# Substitutions in a minibinder against an Asp/Glu/hydantoin racemase

The target was an Asp/Glu/hydantoin racemase from Hyphomicrobiales.

Target sequence: MAKAAVEHGHRIGVLATLSTTLVPTVDLLRRQACDAGKDVAIDHELIEGAFQLLAGGDIEAHDAQIRQVLEELSQKVDVVVLAQASMARAVSGTAHRVPVLTSPVLGVENVKRRLEQR

Starting binder sequence: SDEEIDFIYQILDMVQEAESVQEIVDFIRSKKKSFVKLVIVDEDTAVVTVGKYALEITPGNVYFDN

Computed backbone of the complex, before any changes:
């Protein structure tokens, strides 16, 4: 995912509904760009409220919000990376202005770390 | 609560060991914890709320809102 995103263009958009996925995804992309010797601009966005919609069972409202933000971001970047599998499902089978890539970062260790810090 | 945190650790173990999201869902339902709410999104995605914590579960992976 990250290698492909860096290969697709110089402006990379990152969408997440959780800060716990946004930060690691951006970090991964920055590392991949560094390894490739490529300067990239990362435009990231946390879609606040969307995860709470999904957790409450409002799946269609969640999906609609993701599609709207994706469309807006796709106008400003060369490629969009979705940080979570639930977001990829929301946009599956739709046409987009730019490539939309997904490969969620493994989060089990991140959850364990956050629980230890409570 | 400590019971809520302990159950989250059990879920994390299931996420790493289970072959499907349904297996994880079945585990959660079987424990019948009063502090747990489960939303089934599709065959590959569920969201479980444990007390004030919410977890997005996918095959082999999990994220949470704190």
């Amino acid at each position: 995912m990250a290698k492909a995103a860096v290969e697709h263009g110089h402006r990379i958009g990152v969408l997440a509904t959780l800060s716990t996925t946004l930060v690691p995804t951006v970090d991964l992309l920055r590392r991949q760009a560094c390894d490739a010797g490529k300067d990239v601009a990362i435009d990231h966005e946390l879609i606040e409220g969307a995860f709470q919609l999904l957790a409450g069972g409002d799946i269609e409202a969640h999906d609609a919000q993701i599609r709207q933000v994706l469309e807006e971001l796709s106008q400003k970047v060369d490629v969009v990376v979705l940080a979570q599998a639930s977001m990829a499902r929301a946009v599956s089978g739709t046409a987009h202005r730019v490539p939309v890539l997904t490969s969620p970062v493994l989060g089990v260790e991140n959850v364990k770390r956050r629980l230890e810090q409570r | 609560s400590d019971e809520e945190i302990d159950f989250i650790y059990q879920i994390l173990d299931m996420v790493q060991e289970a072959e499907s999201v349904q297996e994880i869902v079945d585990f959660i339902r079987s424990k019948k914890k009063s502090f747990v709410k489960l939303v089934i999104v599709d065959e590959d995605t569920a969201v479980v709320t444990v007390g004030k914590y919410a977890l997005e579960i996918t095959p082999g992976n999990v994220y949470f809102d704190n």

All structures and binding effects here were computed, so experiments might show something different.

## The sheet face and the first helix

Round 1 changed the binder's valine 41 to aspartate and gave a loss in predicted affinity. Val41 had rested against the target's Leu54, Ile59 and Arg89, whereas the variant could not be placed reliably. Burying a carboxylate beside aliphatic side chains probably cost more than the nearby arginine could repay.

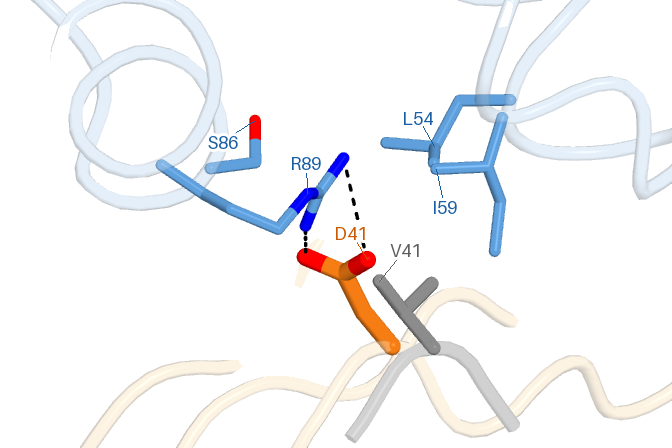
Valine 41 to aspartate, with the old side chain in gray, the new one in orange, and target Leu54, Ile59, Ser86 and Arg89 in blue. Here and below, any dashes link polar atoms that lie close in one sampled model; the discussion ignores those that don't recur across predictions.

Round 2 took tyrosine 9 to phenylalanine. Relative to the baseline, modelled affinity was neither raised nor lowered. Either ring lay against the target's Lys112 and Leu115, suggesting that the hydroxyl was dispensable. Binder Asp2 and Tyr63 lost their contacts with target Arg118 and Val105, respectively, at no evident cost. Tyrosine was retained.

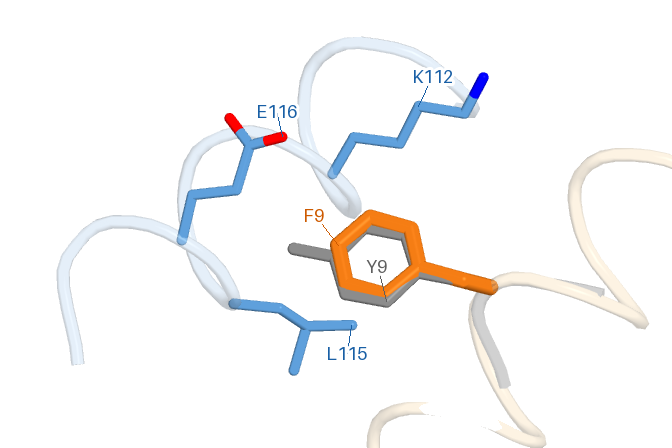
Tyrosine 9 to phenylalanine, beside target Lys112, Leu115 and Glu116.

In round 3, phenylalanine 64 to tryptophan together with aspartate 65 to isoleucine seemed to disfavor the predicted complex. Binder Phe64 had touched target Val111 and Arg114 while hydrogen bonding through its backbone to Thr20. Binder Asp65 had met target Leu18 and Phe51 and hydrogen bonded to Gln52. The variant's placement was uncertain, and either the bulkier ring or the lost polar group could have been responsible.

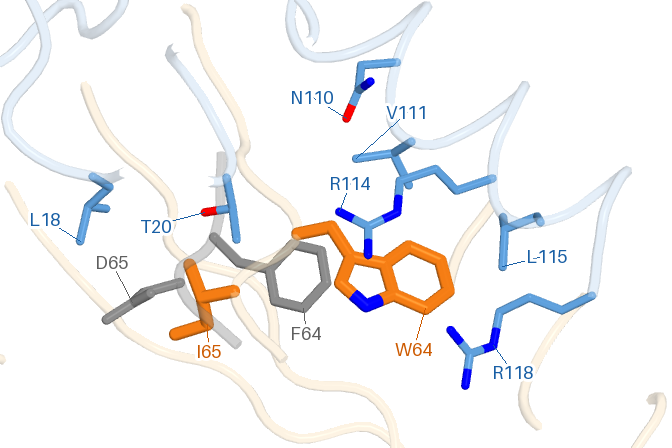
Phenylalanine 64 to tryptophan and aspartate 65 to isoleucine, with target residues including Leu18, Thr20, Val111 and Arg114.

With glutamate 56 to asparagine applied in round 4, binding was predicted to be reduced. Binder Glu56 had lain against target Phe51 and hydrogen bonded to Gln84 and Ser86. No dependable binding mode emerged with asparagine, which is shorter and neutral and may have been unable to bridge those partners.

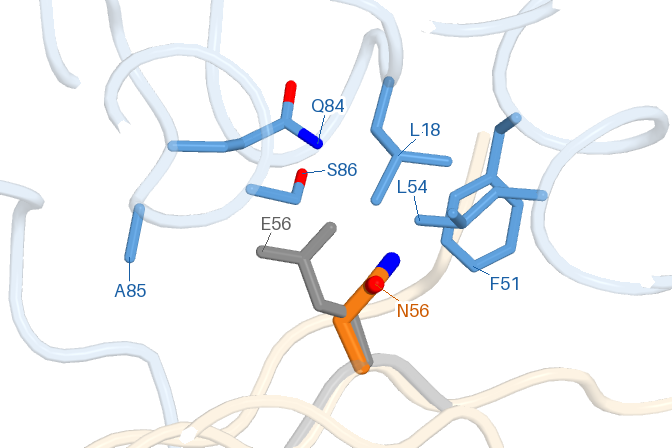
Glutamate 56 to asparagine, overlaid on the earlier pose near target Phe51, Gln84 and Ser86.

As a result of valine 39 to serine in round 5, computed affinity decreased. Val39, on the binder's first strand, had covered target Gly57, and the variant had no well-defined docking. Glycine leaves its backbone open to close packing, which a small polar serine presumably supplied less well.

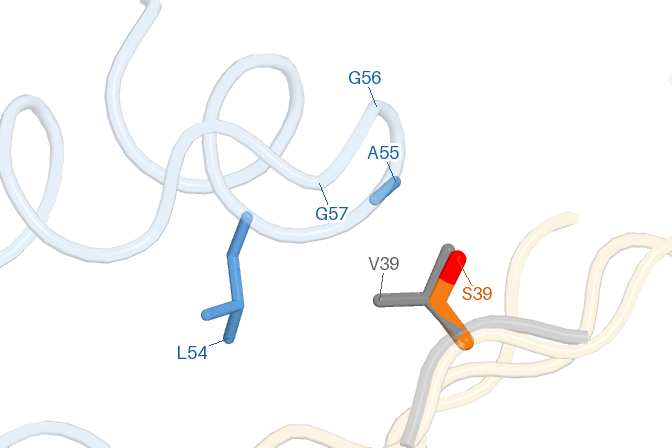
Valine 39 to serine, overlaid on the earlier pose near target Leu54, Ala55, Gly56 and Gly57.

## The third and fourth strands and the tail

The asparagine 61 to phenylalanine variant of round 6 was predicted to bind about as well as the baseline. Binder Asn61 had hydrogen bonded to the backbone of target Val105 and Gly107 and leaned on Leu106; the ring only grazed Val105 and Leu106. Other contacts also lapsed, while binder Val15 reached target Val108. The contacts did not explain the tie, and asparagine stayed.

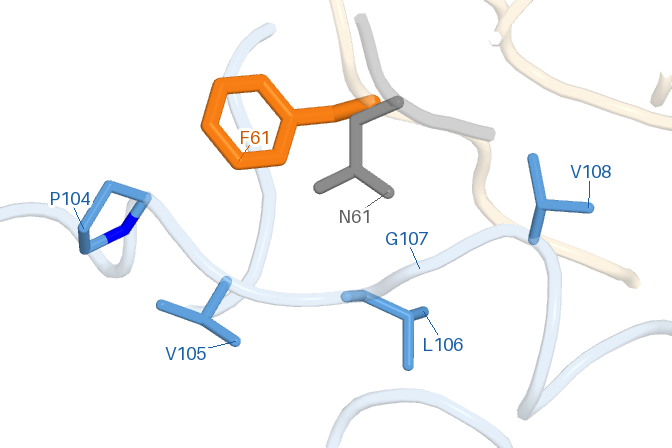
Asparagine 61 to phenylalanine, along the target stretch from Pro104 to Val108.

Round 7, glutamate 56 to threonine, brought a loss in predicted affinity. As with asparagine, the binder could not be positioned with confidence. Threonine can hydrogen bond, but it probably lacked the reach or charge to engage target Gln84 and Ser86.

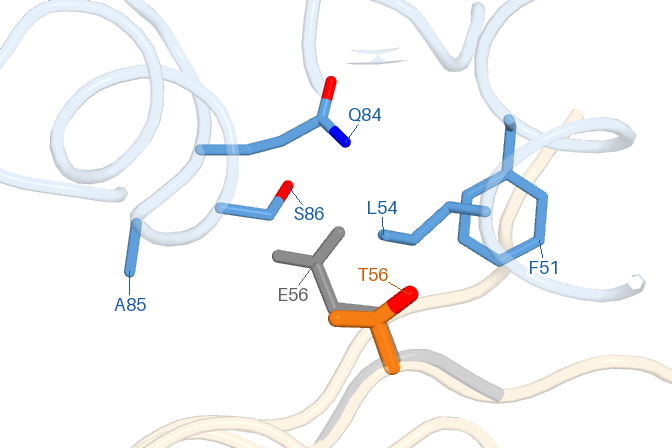
Glutamate 56 to threonine, overlaid on the earlier pose near target Phe51, Gln84 and Ser86.

Round 8 combined threonine 58 to aspartate with asparagine 66 to serine. Modelled affinity was raised, and this variant replaced the starting design as the baseline. Binder Thr58 had sat against target Ala85, which aspartate only brushed. Binder Asn66 had skimmed target Arg114, while serine found no lasting partner. These thinner contacts did not account for the gain, and neither substitution could be credited alone.

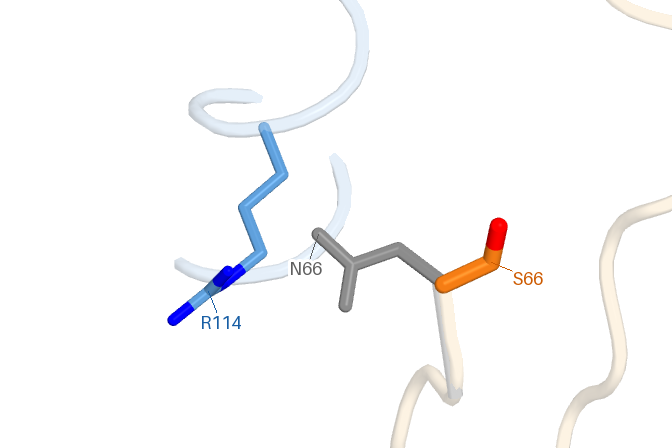
Asparagine 66 to serine, with target Arg114.

In round 9, glutamine 16 to leucine plus glutamate 56 to alanine seemed to disfavor complex formation strongly in the predictions. Binder Gln16 had touched target Val108, and binder Glu56 had bonded to target Gln84 and Ser86, including the latter's backbone. The variant had no trustworthy placement. Losing the glutamate was a plausible cause given rounds 4 and 7, although the leucine's share could not be separated.

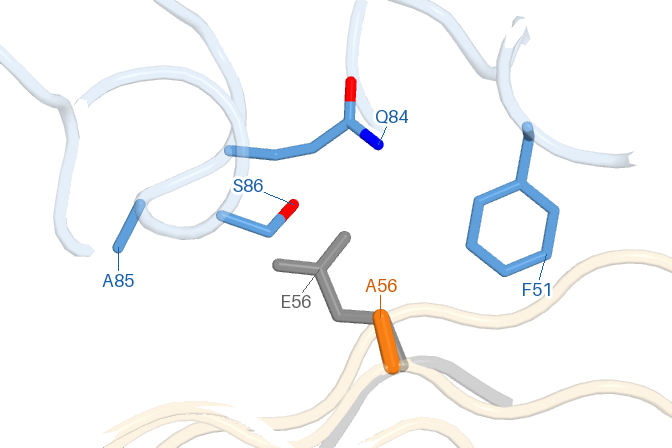
Glutamate 56 to alanine, with target Phe51, Gln84, Ala85 and Ser86.

With isoleucine 40 to alanine and tyrosine 63 to alanine applied in round 10, expected binding was reduced. Binder Ile40 had made only glancing contact with target Ile59, but binder Tyr63 had nestled among target Thr21, Gln84, Val105 and Gly107, hydrogen bonding to the Val105 backbone. The variant's docking was unresolved. Removing the ring may have emptied that niche, though trimming Ile40 could also have loosened the binder's sheet.

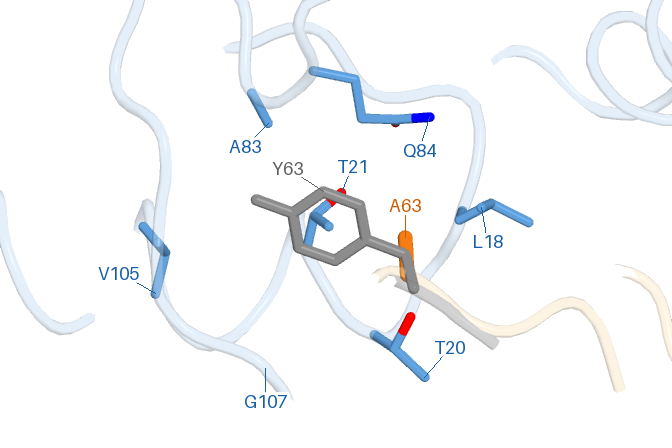
Tyrosine 63 to alanine, with target residues including Thr21, Gln84, Val105 and Gly107.

As a result of phenylalanine 64 to isoleucine in round 11, predicted affinity increased, and the substitution was carried forward. Binder Ile64 preserved the backbone hydrogen bond to target Thr20 and the packing with Val111 and Arg114, but gave up Leu115. Binder Tyr53 now met that leucine, and binder Val62 reached target Val111. The smaller hydrophobic side chain may have let its neighbors settle against the target helix.

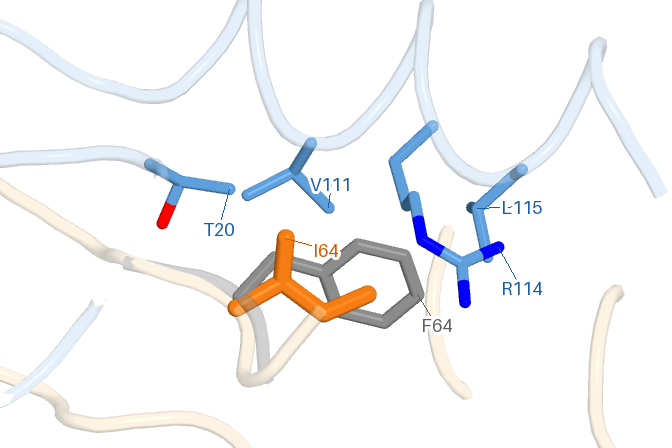
Phenylalanine 64 to isoleucine, with target Thr20, Val111, Arg114 and Leu115.

## Around the target's C-terminal helix

The leucine 12 to arginine variant of round 12 was predicted to be a far weaker binder than the baseline. Binder Leu12 had fitted against target Val111 and Lys112, whereas arginine held no stable contact. Binder Asn61 and Tyr63 also lost their hydrogen bonds to the backbone of target Val105. A long cation was probably ill suited to a nonpolar spot beside a lysine, and the disturbance appeared to spread to the sheet.

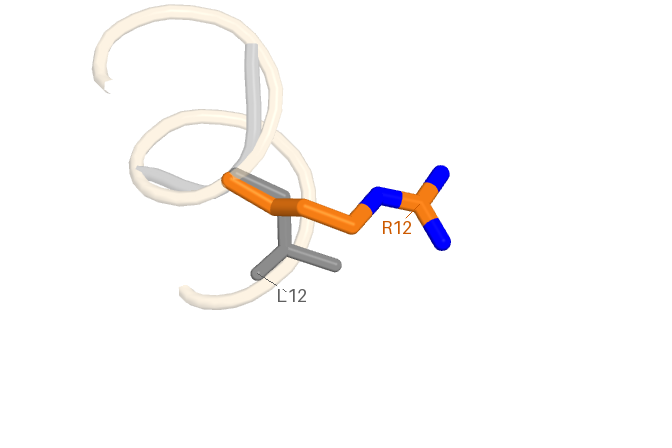
Leucine 12 to arginine, with the earlier binder superimposed on the new pose.

Round 13, tyrosine 9 to glutamate, gave parity in predicted affinity and was not adopted. The binder's ring had rested on target Leu115, which glutamate scarcely reached. Together with round 2, this suggested that position 9 contributed little to the interface.

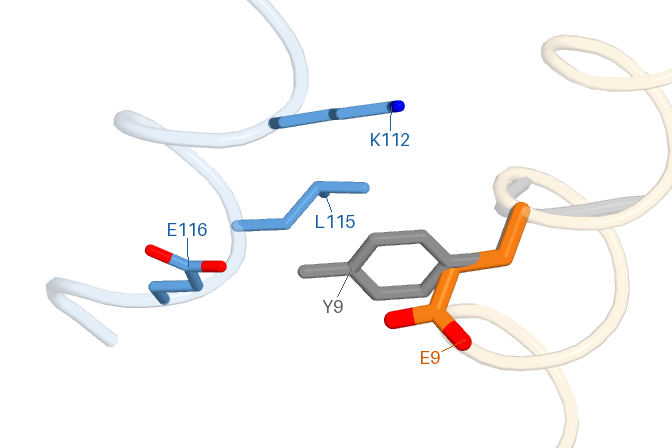
Tyrosine 9 to glutamate, beside target Lys112, Leu115 and Glu116.

Round 14 changed isoleucine 5 to aspartate. Computed affinity was raised, and the variant became the baseline. Binder Ile5 had simply lain against target Arg118, while aspartate formed a salt bridge with it. Unlike position 41, this site offered an arginine without close aliphatic partners to give up, which may explain why a carboxylate suited it.

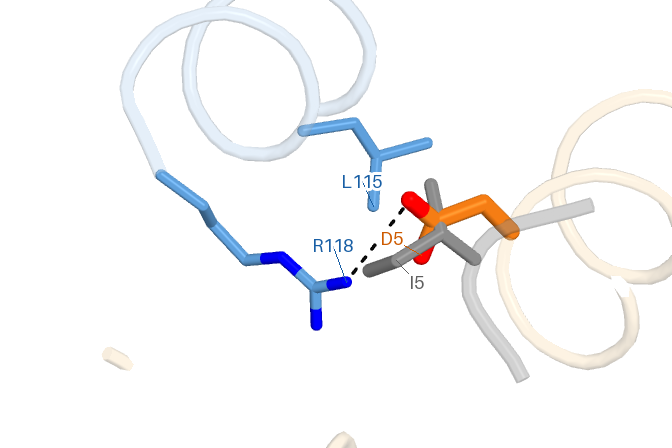
Isoleucine 5 to aspartate, with target Leu115 and Arg118.

In round 15, tyrosine 53 to histidine seemed to favor the modelled complex, and it joined the baseline. Binder His53 kept the tyrosine's hydrogen bond and packing with target Arg118 but no longer met Leu115. Binder Asp42 stopped packing against target Arg89, and binder Asp65 lost target Leu18 and Gln52. The smaller ring may have fitted more easily, but the contacts offered no clear reason for the gain.

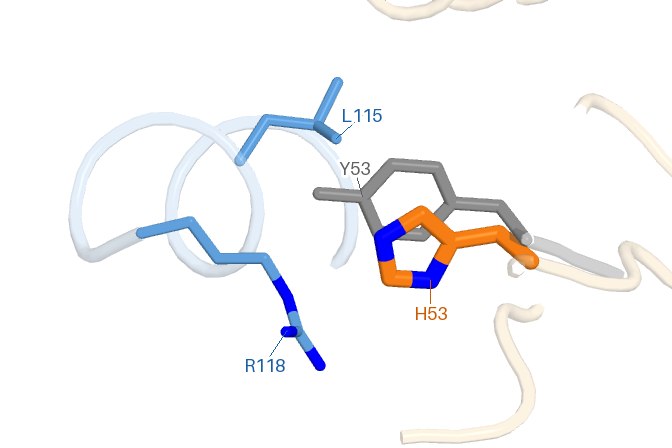
Tyrosine 53 to histidine, with target Leu115 and Arg118.

With isoleucine 8 to leucine applied in round 16, predicted binding was reduced. Both isomers touched target Leu115, and new contacts appeared, including a salt bridge from binder Asp13 to target Lys112. However, binder Ile64 parted from target Arg114. The different branching may have shifted how the binder's helix sat, though the contacts alone did not settle this.

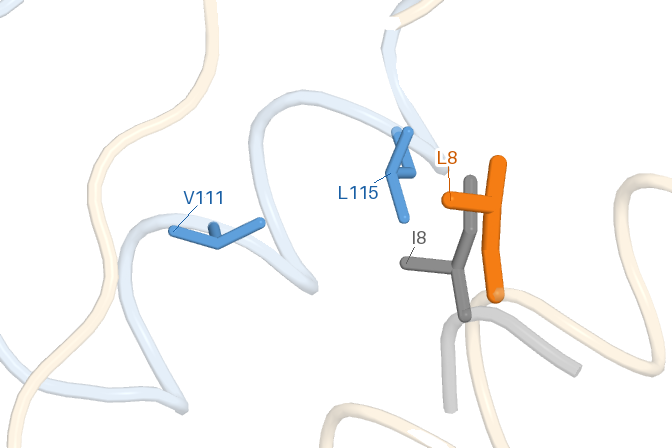
Isoleucine 8 to leucine, with target Val111 and Leu115.

After glutamine 16 to serine in round 17, computed affinity held and the baseline was unchanged. Binder Gln16 had reached target Val108, while serine made no persistent contact, so that packing appeared to be expendable.

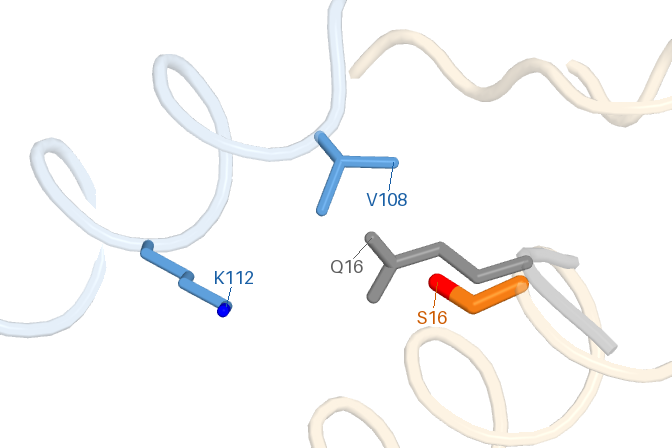
Glutamine 16 to serine, with target Val108 and Lys112.

## The binder's tail beside target Phe51

The aspartate 65 to proline variant of round 18 was predicted to be a weaker binder than the baseline. Proline kept the contact with target Phe51, and added packing with Leu18 and a backbone hydrogen bond to Ser19. Meanwhile, binder Glu56 lost its bond to the backbone of target Ser86, and binder Tyr63 stopped packing against target Val105. A stiffer tail may have gained local contacts at the expense of more valuable ones.

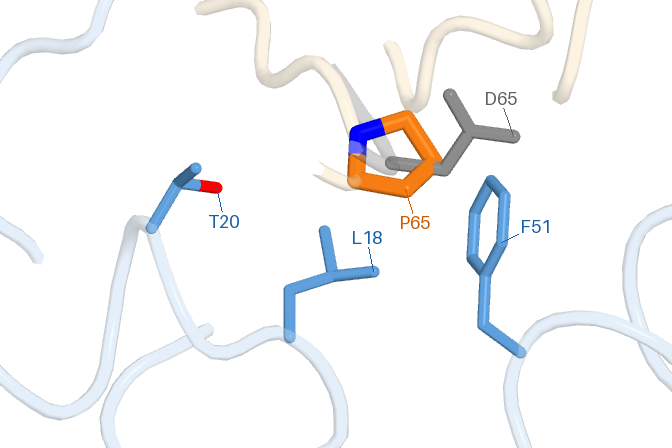
Aspartate 65 to proline, with target Leu18, Thr20 and Phe51.

## The whole interface

The best design came from round 15 and was predicted to bind far better than the start, with a confidently modelled interface. It carried isoleucine 5 to aspartate, tyrosine 53 to histidine, threonine 58 to aspartate, phenylalanine 64 to isoleucine and asparagine 66 to serine.

Final binder sequence: SDEEDDFIYQILDMVQEAESVQEIVDFIRSKKKSFVKLVIVDEDTAVVTVGKHALEIDPGNVYIDS

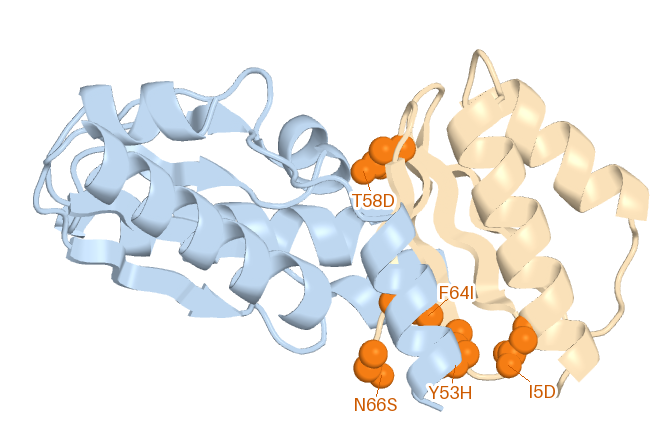
The final complex, with the target in pale blue, the binder in pale orange and the substituted side chains as orange spheres.

On the binder's sheet, the predictions favored nonpolar valines at 39 and 41, facing the target's Leu54 to Ile59 stretch, and a glutamate at 56 reaching target Gln84 and Ser86. Binder Tyr63 looked worth keeping, and Asp58 and Ser66 worth including, although these were tested only in paired substitutions.

Along the target's C-terminal helix, the predictions favored aliphatic binder residues: Ile8, Leu12 and Ile64. Near target Arg118 they preferred histidine at binder position 53 and aspartate at 5, although the aspartate's salt bridge was not among the final design's contacts. Binder positions 9, 16 and 61 tolerated the single substitutions tried.

The predictions argued against aspartate at binder position 41, arginine at 12, serine at 39, shorter side chains at 56, leucine at 8 and proline at 65. Overall they favored well-fitted nonpolar side chains around an intact Glu56 hydrogen-bond network, and added contacts alone were a poor guide to predicted affinity.